# Mutating a nanobody against ClpS

The target was the bacterial ATP-dependent Clp protease adapter protein ClpS.

Target sequence: MPDLPDRADDAEVLSETASKLEKPKLYKVLLHNDDFTTMDFVVFILSHVFSRPEAESIAIMLQVHNEGVGVAGIYPYEIATMKADKATNLAKAREFPLLCTIEEE

Starting nanobody, numbered sequentially along the chain: QVQLVESGGGLVQPGGRLRLSCAASGFTSSILLVQWYRQSPGTERELVAAIGSEDPFTDYGDSVKGRFTISRDNAKTTVYLEMNSLKPEDTATYYCSALTLRGKYWGRGTQVTVSS

The two are predicted to dock like this:
């Protein structure tokens, strides 16, 4: 082993590991297109559950409609789960089959 | 020409009732949502209630939940806000808005004053 590692390099590796452990992972909440959930309901959910500005809510709704899936928002795990559950419960109350999923960013 | 016309505001005593109307005309794009907002001087507009244009789902601001009811007529050209158990903090100008794919439209507002 001809190379001797710098002790500062070892400290940098440990520091980066600790820094990554201190940062919360973020999760996307995804809305999936279906044939029954209405466009006005999707815009409502994006505006009122995910707090998107109305212009963005329309743009994301069109993305869901045209591309099959759209990102409603990005949050720490607990908040992403809470918002996905709220959207799902509102959809179920109206008998919409809206699918909300969460995936790590 | 696109128009939203509010009516039904007025002066009422605490505990009283009012019914606001929002008549929509001249829209060429489909309306997605109709909403009621309110604003007191020196504050930002606050969402009061919303109703879907195709599906009649509804939602309400926390401060009015259980007291206000949003609805619309069968022709879907007029949206109502039934206001019950009115409180002095409900005093505001109430605005109707319509969200469409082409933008958001506003009425001129109607004043509601709740005072002893």

All structures and outcomes were computed, not measured in experiments.

## Design 1: L33N, E54D and L99I

In the presence of binder mutations L33N (CDR1), E54D (CDR2) and L99I (CDR3), predicted binding appeared diminished. Neither this design nor the starting nanobody could be placed reliably on ClpS, so contacts offered no explanation. The starting nanobody remained the parent sequence.

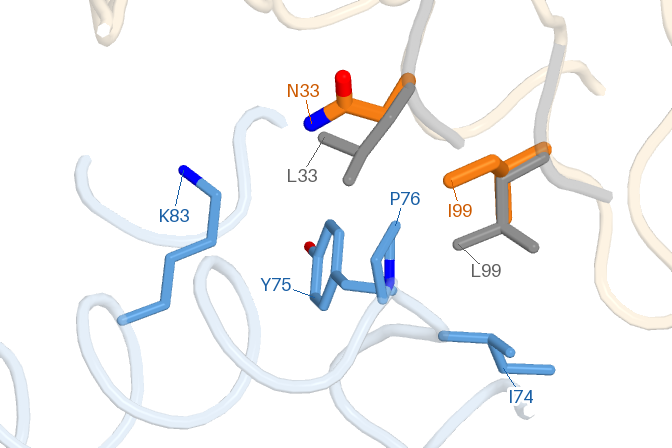
L99I and L33N near target I74, Y75, P76 and K83, with the old binder laid onto the new pose (old side chains gray, new ones orange, target residues blue). Here and below, any dashes link polar atoms that lie close in one sampled model; the description keeps to bonds found in a majority of the models.

## Design 2: E54I

The binder with E54I was predicted to outbind the parent sequence by a wide margin. A well-defined complex emerged, in which I54 of CDR2 lay against target T38 and D40 and made a backbone hydrogen bond to D40. Isoleucine probably helped by removing a negative charge beside D40 while supplying a suitably shaped nonpolar surface. This design became the parent sequence.

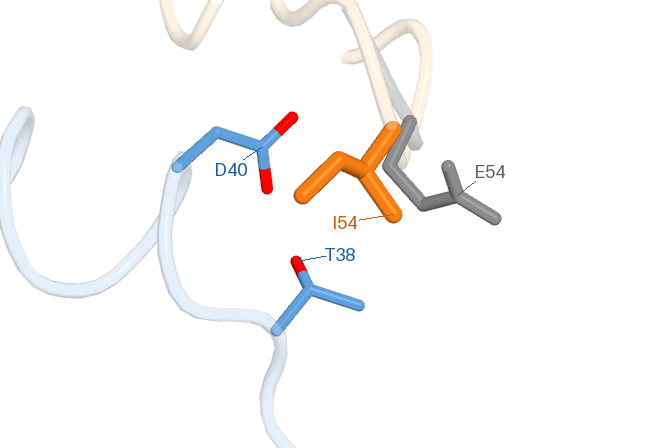
E54I beside target T38 and D40.

## Design 3: Q35K, L99M and L101S

Once Q35K, L99M and L101S were introduced, the modelled interaction weakened sharply, and the binder's placement became uncertain. In the parent sequence, L99 of CDR3 had rested on target E54 and I58, while Q35 grazed target E54 and L101 grazed target I58 and M61. Disturbed nonpolar packing may have contributed, but no single mutation could be blamed.

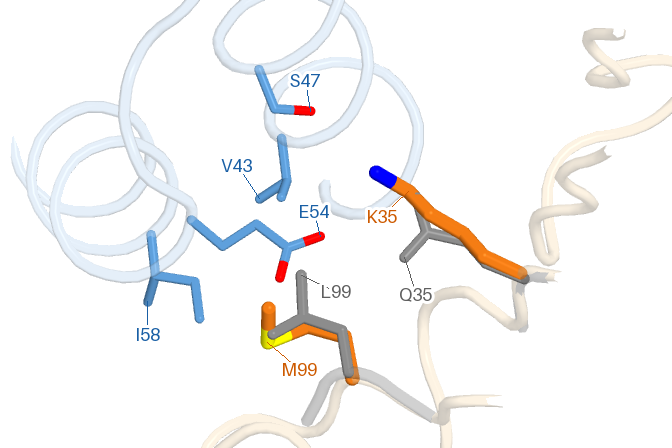
L99M and Q35K, laid onto the parent pose, near target V43, S47, E54 and I58.

## Design 4: I54L

Applied to this binder, I54L was predicted to be detrimental to binding. Leucine kept the packing against target T38 and D40 and the backbone hydrogen bond, so the contacts did not explain the decline. Isoleucine was retained.

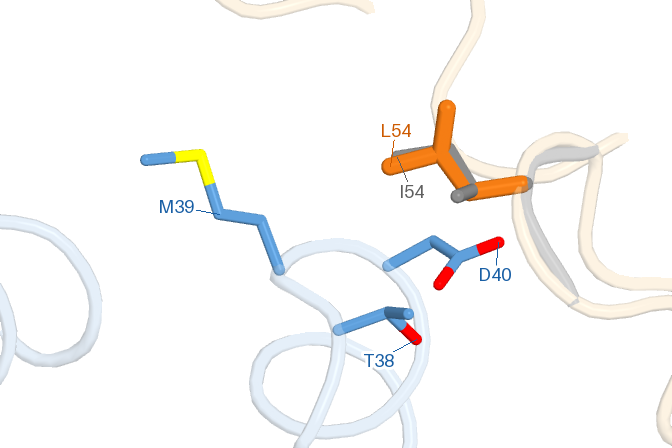
I54L beside target T38, M39 and D40.

## Design 5: D55V

For the D55V variant, the computed strength of binding shrank greatly, and no reliable complex remained. Binder D55 in CDR2 had formed a salt bridge with target R94, packed against F96 and made a backbone hydrogen bond to D40. Valine cannot pair with arginine's charge, a loss this version of the loop apparently could not absorb.

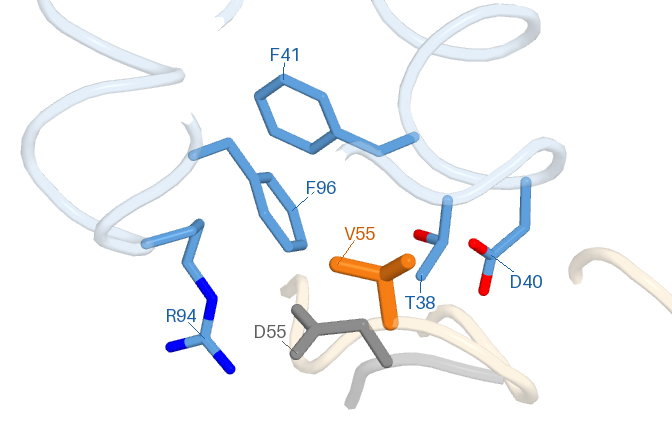
D55V, laid onto the parent pose, near target D40, R94 and F96.

## Design 6: G52N

In the presence of G52N, predicted binding appeared greatly diminished. Binder G52 in CDR2 had only brushed target D40, yet the variant had no dependable placement. Glycine fits tight spaces and unusual backbone angles, and either property may have mattered here.

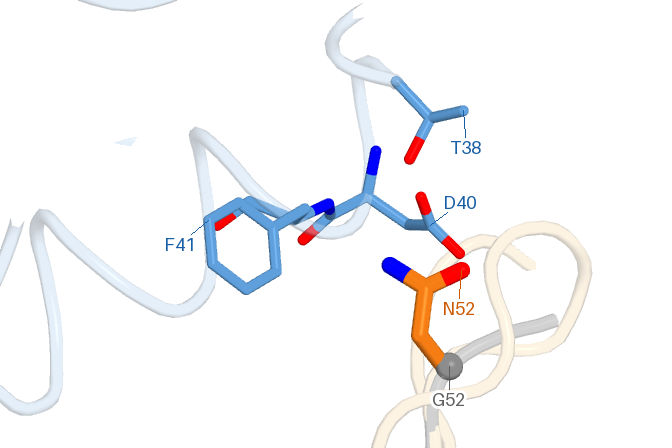
G52N, laid onto the parent pose, near target T38, D40 and F41.

## Design 7: L32F

The binder with L32F was expected to underperform the parent sequence severely. L32 in CDR1 had leaned against target D40, whereas phenylalanine left the complex poorly defined. The larger, rigid ring may not have fitted the available space.

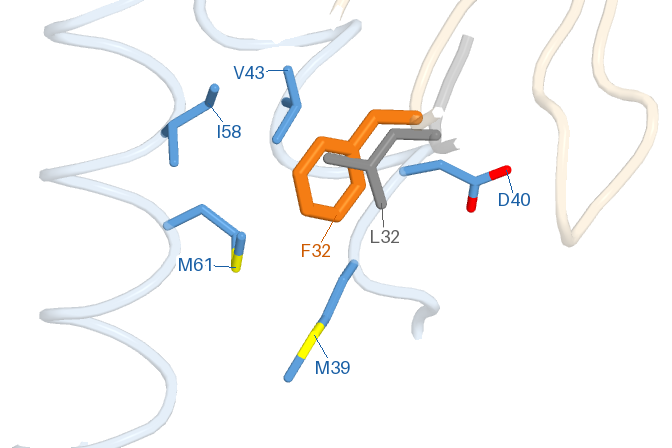
L32F near target M39, D40, V43, I58 and M61.

## Design 8: F57Q

Once F57Q was introduced, the predicted interaction weakened greatly. Binder F57 in CDR2 had nestled against target D40, F41, F44 and R94, but the variant lacked a clear docking position. A polar amide was probably a poor partner for the target's phenylalanines.

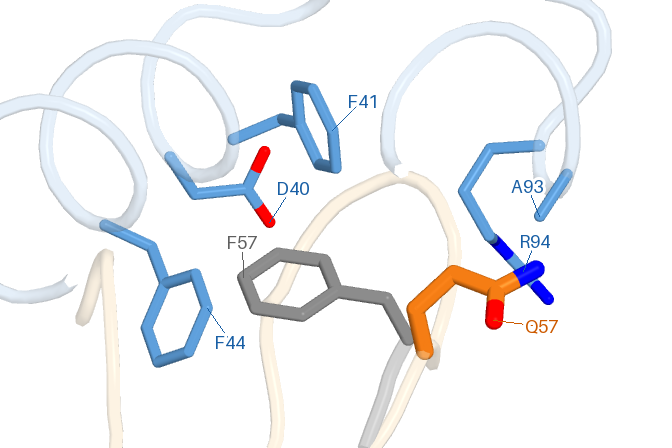
F57Q, laid onto the parent pose, near target D40, F41, F44 and R94.

## Design 9: F57H

F57H was predicted to be strongly detrimental to binding, again leaving the placement uncertain. Histidine preserved an aromatic ring, but a more polar one. Together with design 8, this suggested that target F41 and F44 favored a hydrophobic neighbor.

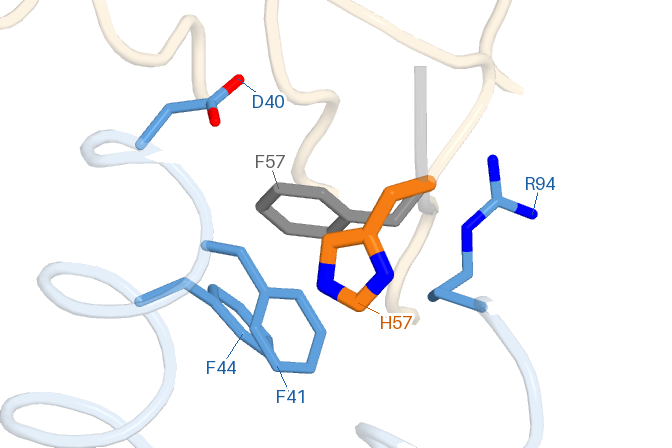
F57H, laid onto the parent pose, near target D40, F41, F44 and R94.

## Design 10: K104R

For the K104R variant, the predicted strength of binding shrank. Arginine at this CDR3 position preserved the packing and salt bridge with target E54, but binder L99 lost contact with target I58. The bulkier charged group may have unsettled the packing nearby.

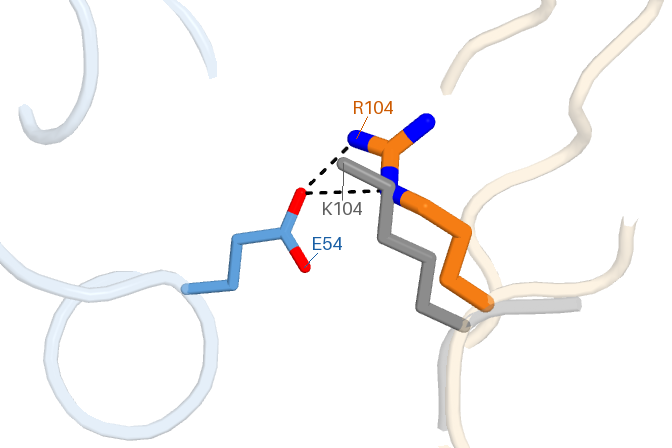
K104R beside target E54.

## Design 11: D55T

In the presence of D55T, modelled binding appeared diminished. Threonine kept the backbone hydrogen bond to target D40 and the contact with F96, but lost the salt bridge to R94. Its hydroxyl may explain why it cost less than the similarly shaped valine. The parent sequence still carried only E54I.

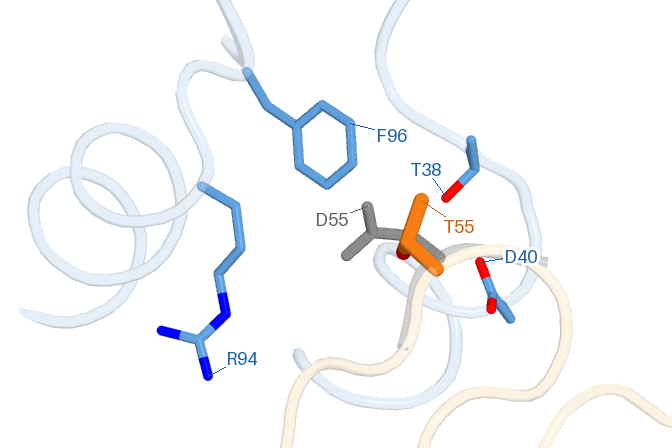
D55T near target T38, D40, R94 and F96.

## Design 12: D55V, P56D and F57V

The binder with D55V, P56D and F57V was predicted to outbind the parent sequence. V55 gave up the salt bridge but kept the backbone hydrogen bond to target D40 and the packing against F96. Where P56 had only skimmed target R94, D56 made a backbone hydrogen bond to it. V57 still met target F41, F44 and R94, though no longer D40.

Elsewhere, binder L32 gained target M39 and I58, binder L33 gained target V43, and binder I54 lost target T38. Since D55V alone had been unfavorable, the mutations probably acted together to reseat CDR2. All three entered the parent sequence.

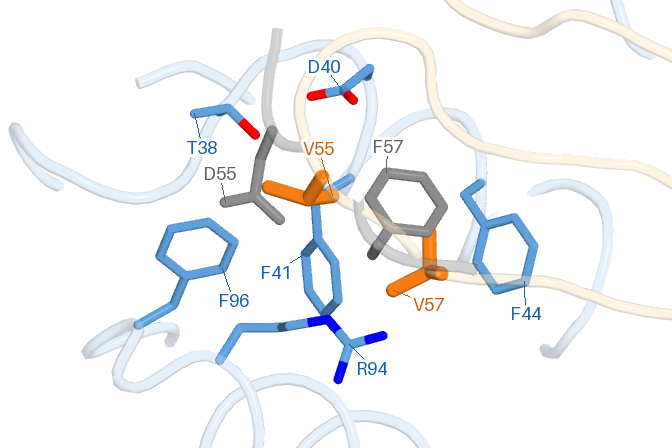
D55V and F57V near target D40, F41, F44, R94 and F96.

## Design 13: V57F

Once V57F was introduced, the computed interaction weakened sharply. Valine's contacts with target F41, F44 and R94 gave way to an ill-defined complex. This reversal isolated position 57: phenylalanine had been accommodated in the earlier loop, but alongside binder V55 and D56 it was probably too large.

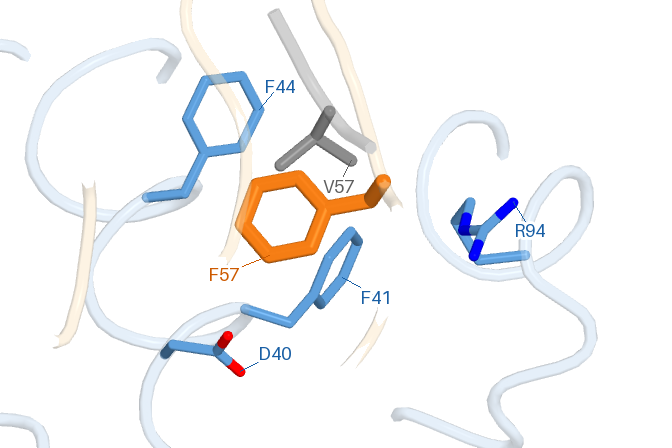
V57F near target D40, F41, F44 and R94.

## Design 14: G52R, S53R and D59E

Applied together, the CDR2 mutations G52R, S53R and D59E were predicted to be highly detrimental to binding. Binder G52 had lain near target D40, to which S53 made a backbone hydrogen bond. Binder D59 had touched target F44 and H48 and hydrogen-bonded to the latter. The variant could not be placed reliably, perhaps because the arginines crowded the loop, although the individual effects were not separated.

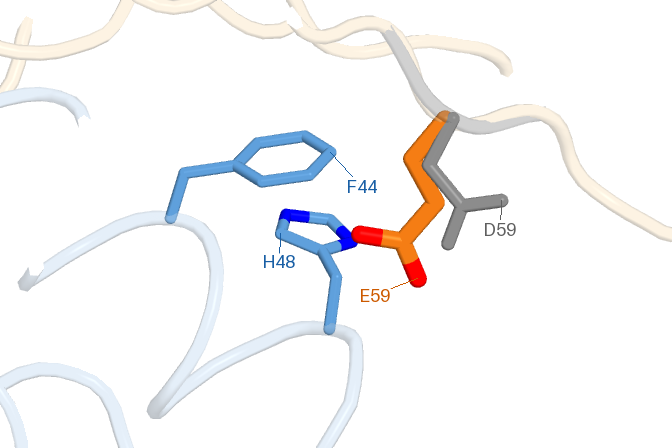
D59E, laid onto the parent pose, near target F44 and H48.

## Design 15: L33M, D56Y and V57L

For the variant with L33M, D56Y and V57L, the expected strength of binding shrank greatly. Binder M33 kept target V43 and F44 and added H48, Y56 kept the backbone hydrogen bond to target R94, and A50 gained target F44. However, L57 lost target R94, and L32 lost target M39. These losses, or removal of the negative charge near R94, may have outweighed the gains.

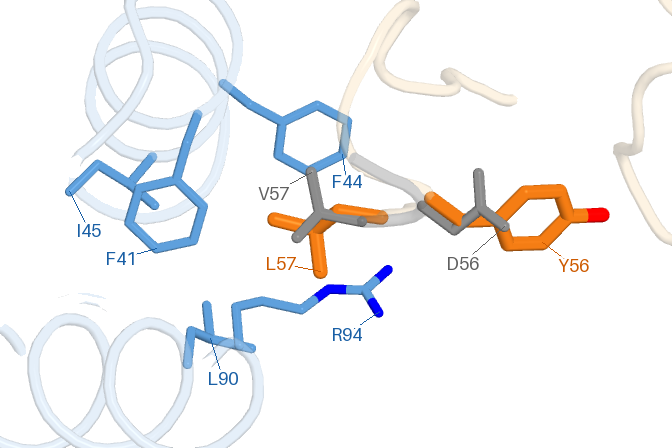
V57L and D56Y near target F41, F44, I45, L90 and R94.

## Design 16: S53G

In the presence of S53G, predicted binding appeared enhanced. Glycine kept the backbone hydrogen bond to target D40, while CDR1 contacts shifted: binder L32 gained target V43, binder L33 exchanged target V43 for H48, and binder Q35 formed a hydrogen bond to H48. A smaller, more flexible residue in CDR2 may have let CDR1 settle against the target helix. S53G joined the parent sequence.

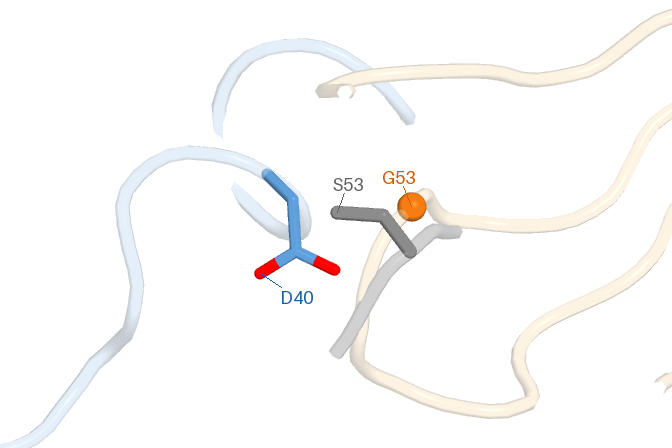
S53G beside target D40.

## Design 17: V57F, T58G and D59I

The binder with V57F, T58G and D59I was predicted to fall far short of the parent sequence. F57 reached target D40 and R94 as well as F41 and F44, and position 58 traded a glancing contact with target F44 for one with R94. I59 still lay against target F44 and H48 but lost the hydrogen bond. The CDR1 contacts gained in design 16 also disappeared. Added bulk and lost polar bonds were both plausible causes, and the mutations were discarded.

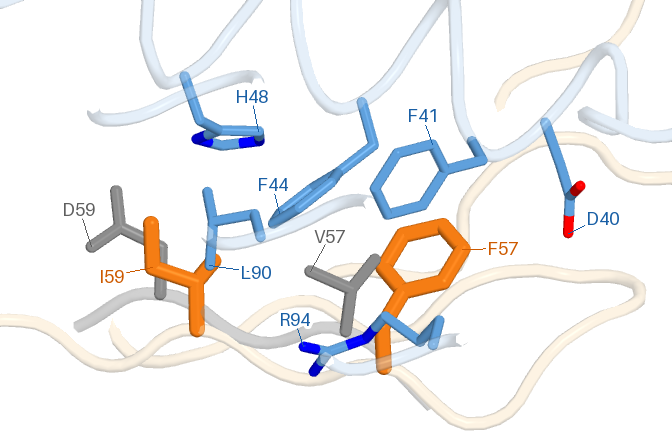
V57F and D59I near target D40, F41, F44, H48 and R94.

## What the predictions favored

Design 16 was the best overall, with far stronger predicted binding than the starting nanobody. It carried S53G, E54I, D55V, P56D and F57V.

Final sequence: QVQLVESGGGLVQPGGRLRLSCAASGFTSSILLVQWYRQSPGTERELVAAIGGIVDVTDYGDSVKGRFTISRDNAKTTVYLEMNSLKPEDTATYYCSALTLRGKYWGRGTQVTVSS

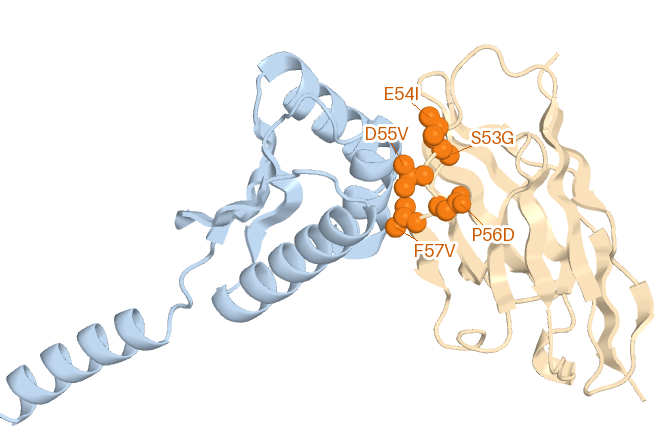
The final complex, with the target pale blue, the binder pale orange and side chains that differ from the start as orange spheres.

The predictions favored a compact CDR2 that made backbone hydrogen bonds to target D40 and R94. This meant glycine at binder positions 52 and 53, isoleucine at 54, and V55, D56 and V57 as a set, with V55 against target F96 and V57 against target F41 and F44.

Around this core, the binder's hydrophobic L32, L33 and L99 covered the target helices at M39, V43, F44, H48 and I58. Its polar Q35 and D59 hydrogen-bonded to target H48, and its positive K104 paired with target E54.

The predictions disfavored an acidic residue at binder position 54, added bulk at 32 or 52, polar residues at 57, and phenylalanine at 57 once V55 and D56 were present. Even conservative swaps, leucine at 54 and arginine at 104, lowered predicted binding, suggesting that this surface selected for shape as well as charge and hydrophobicity.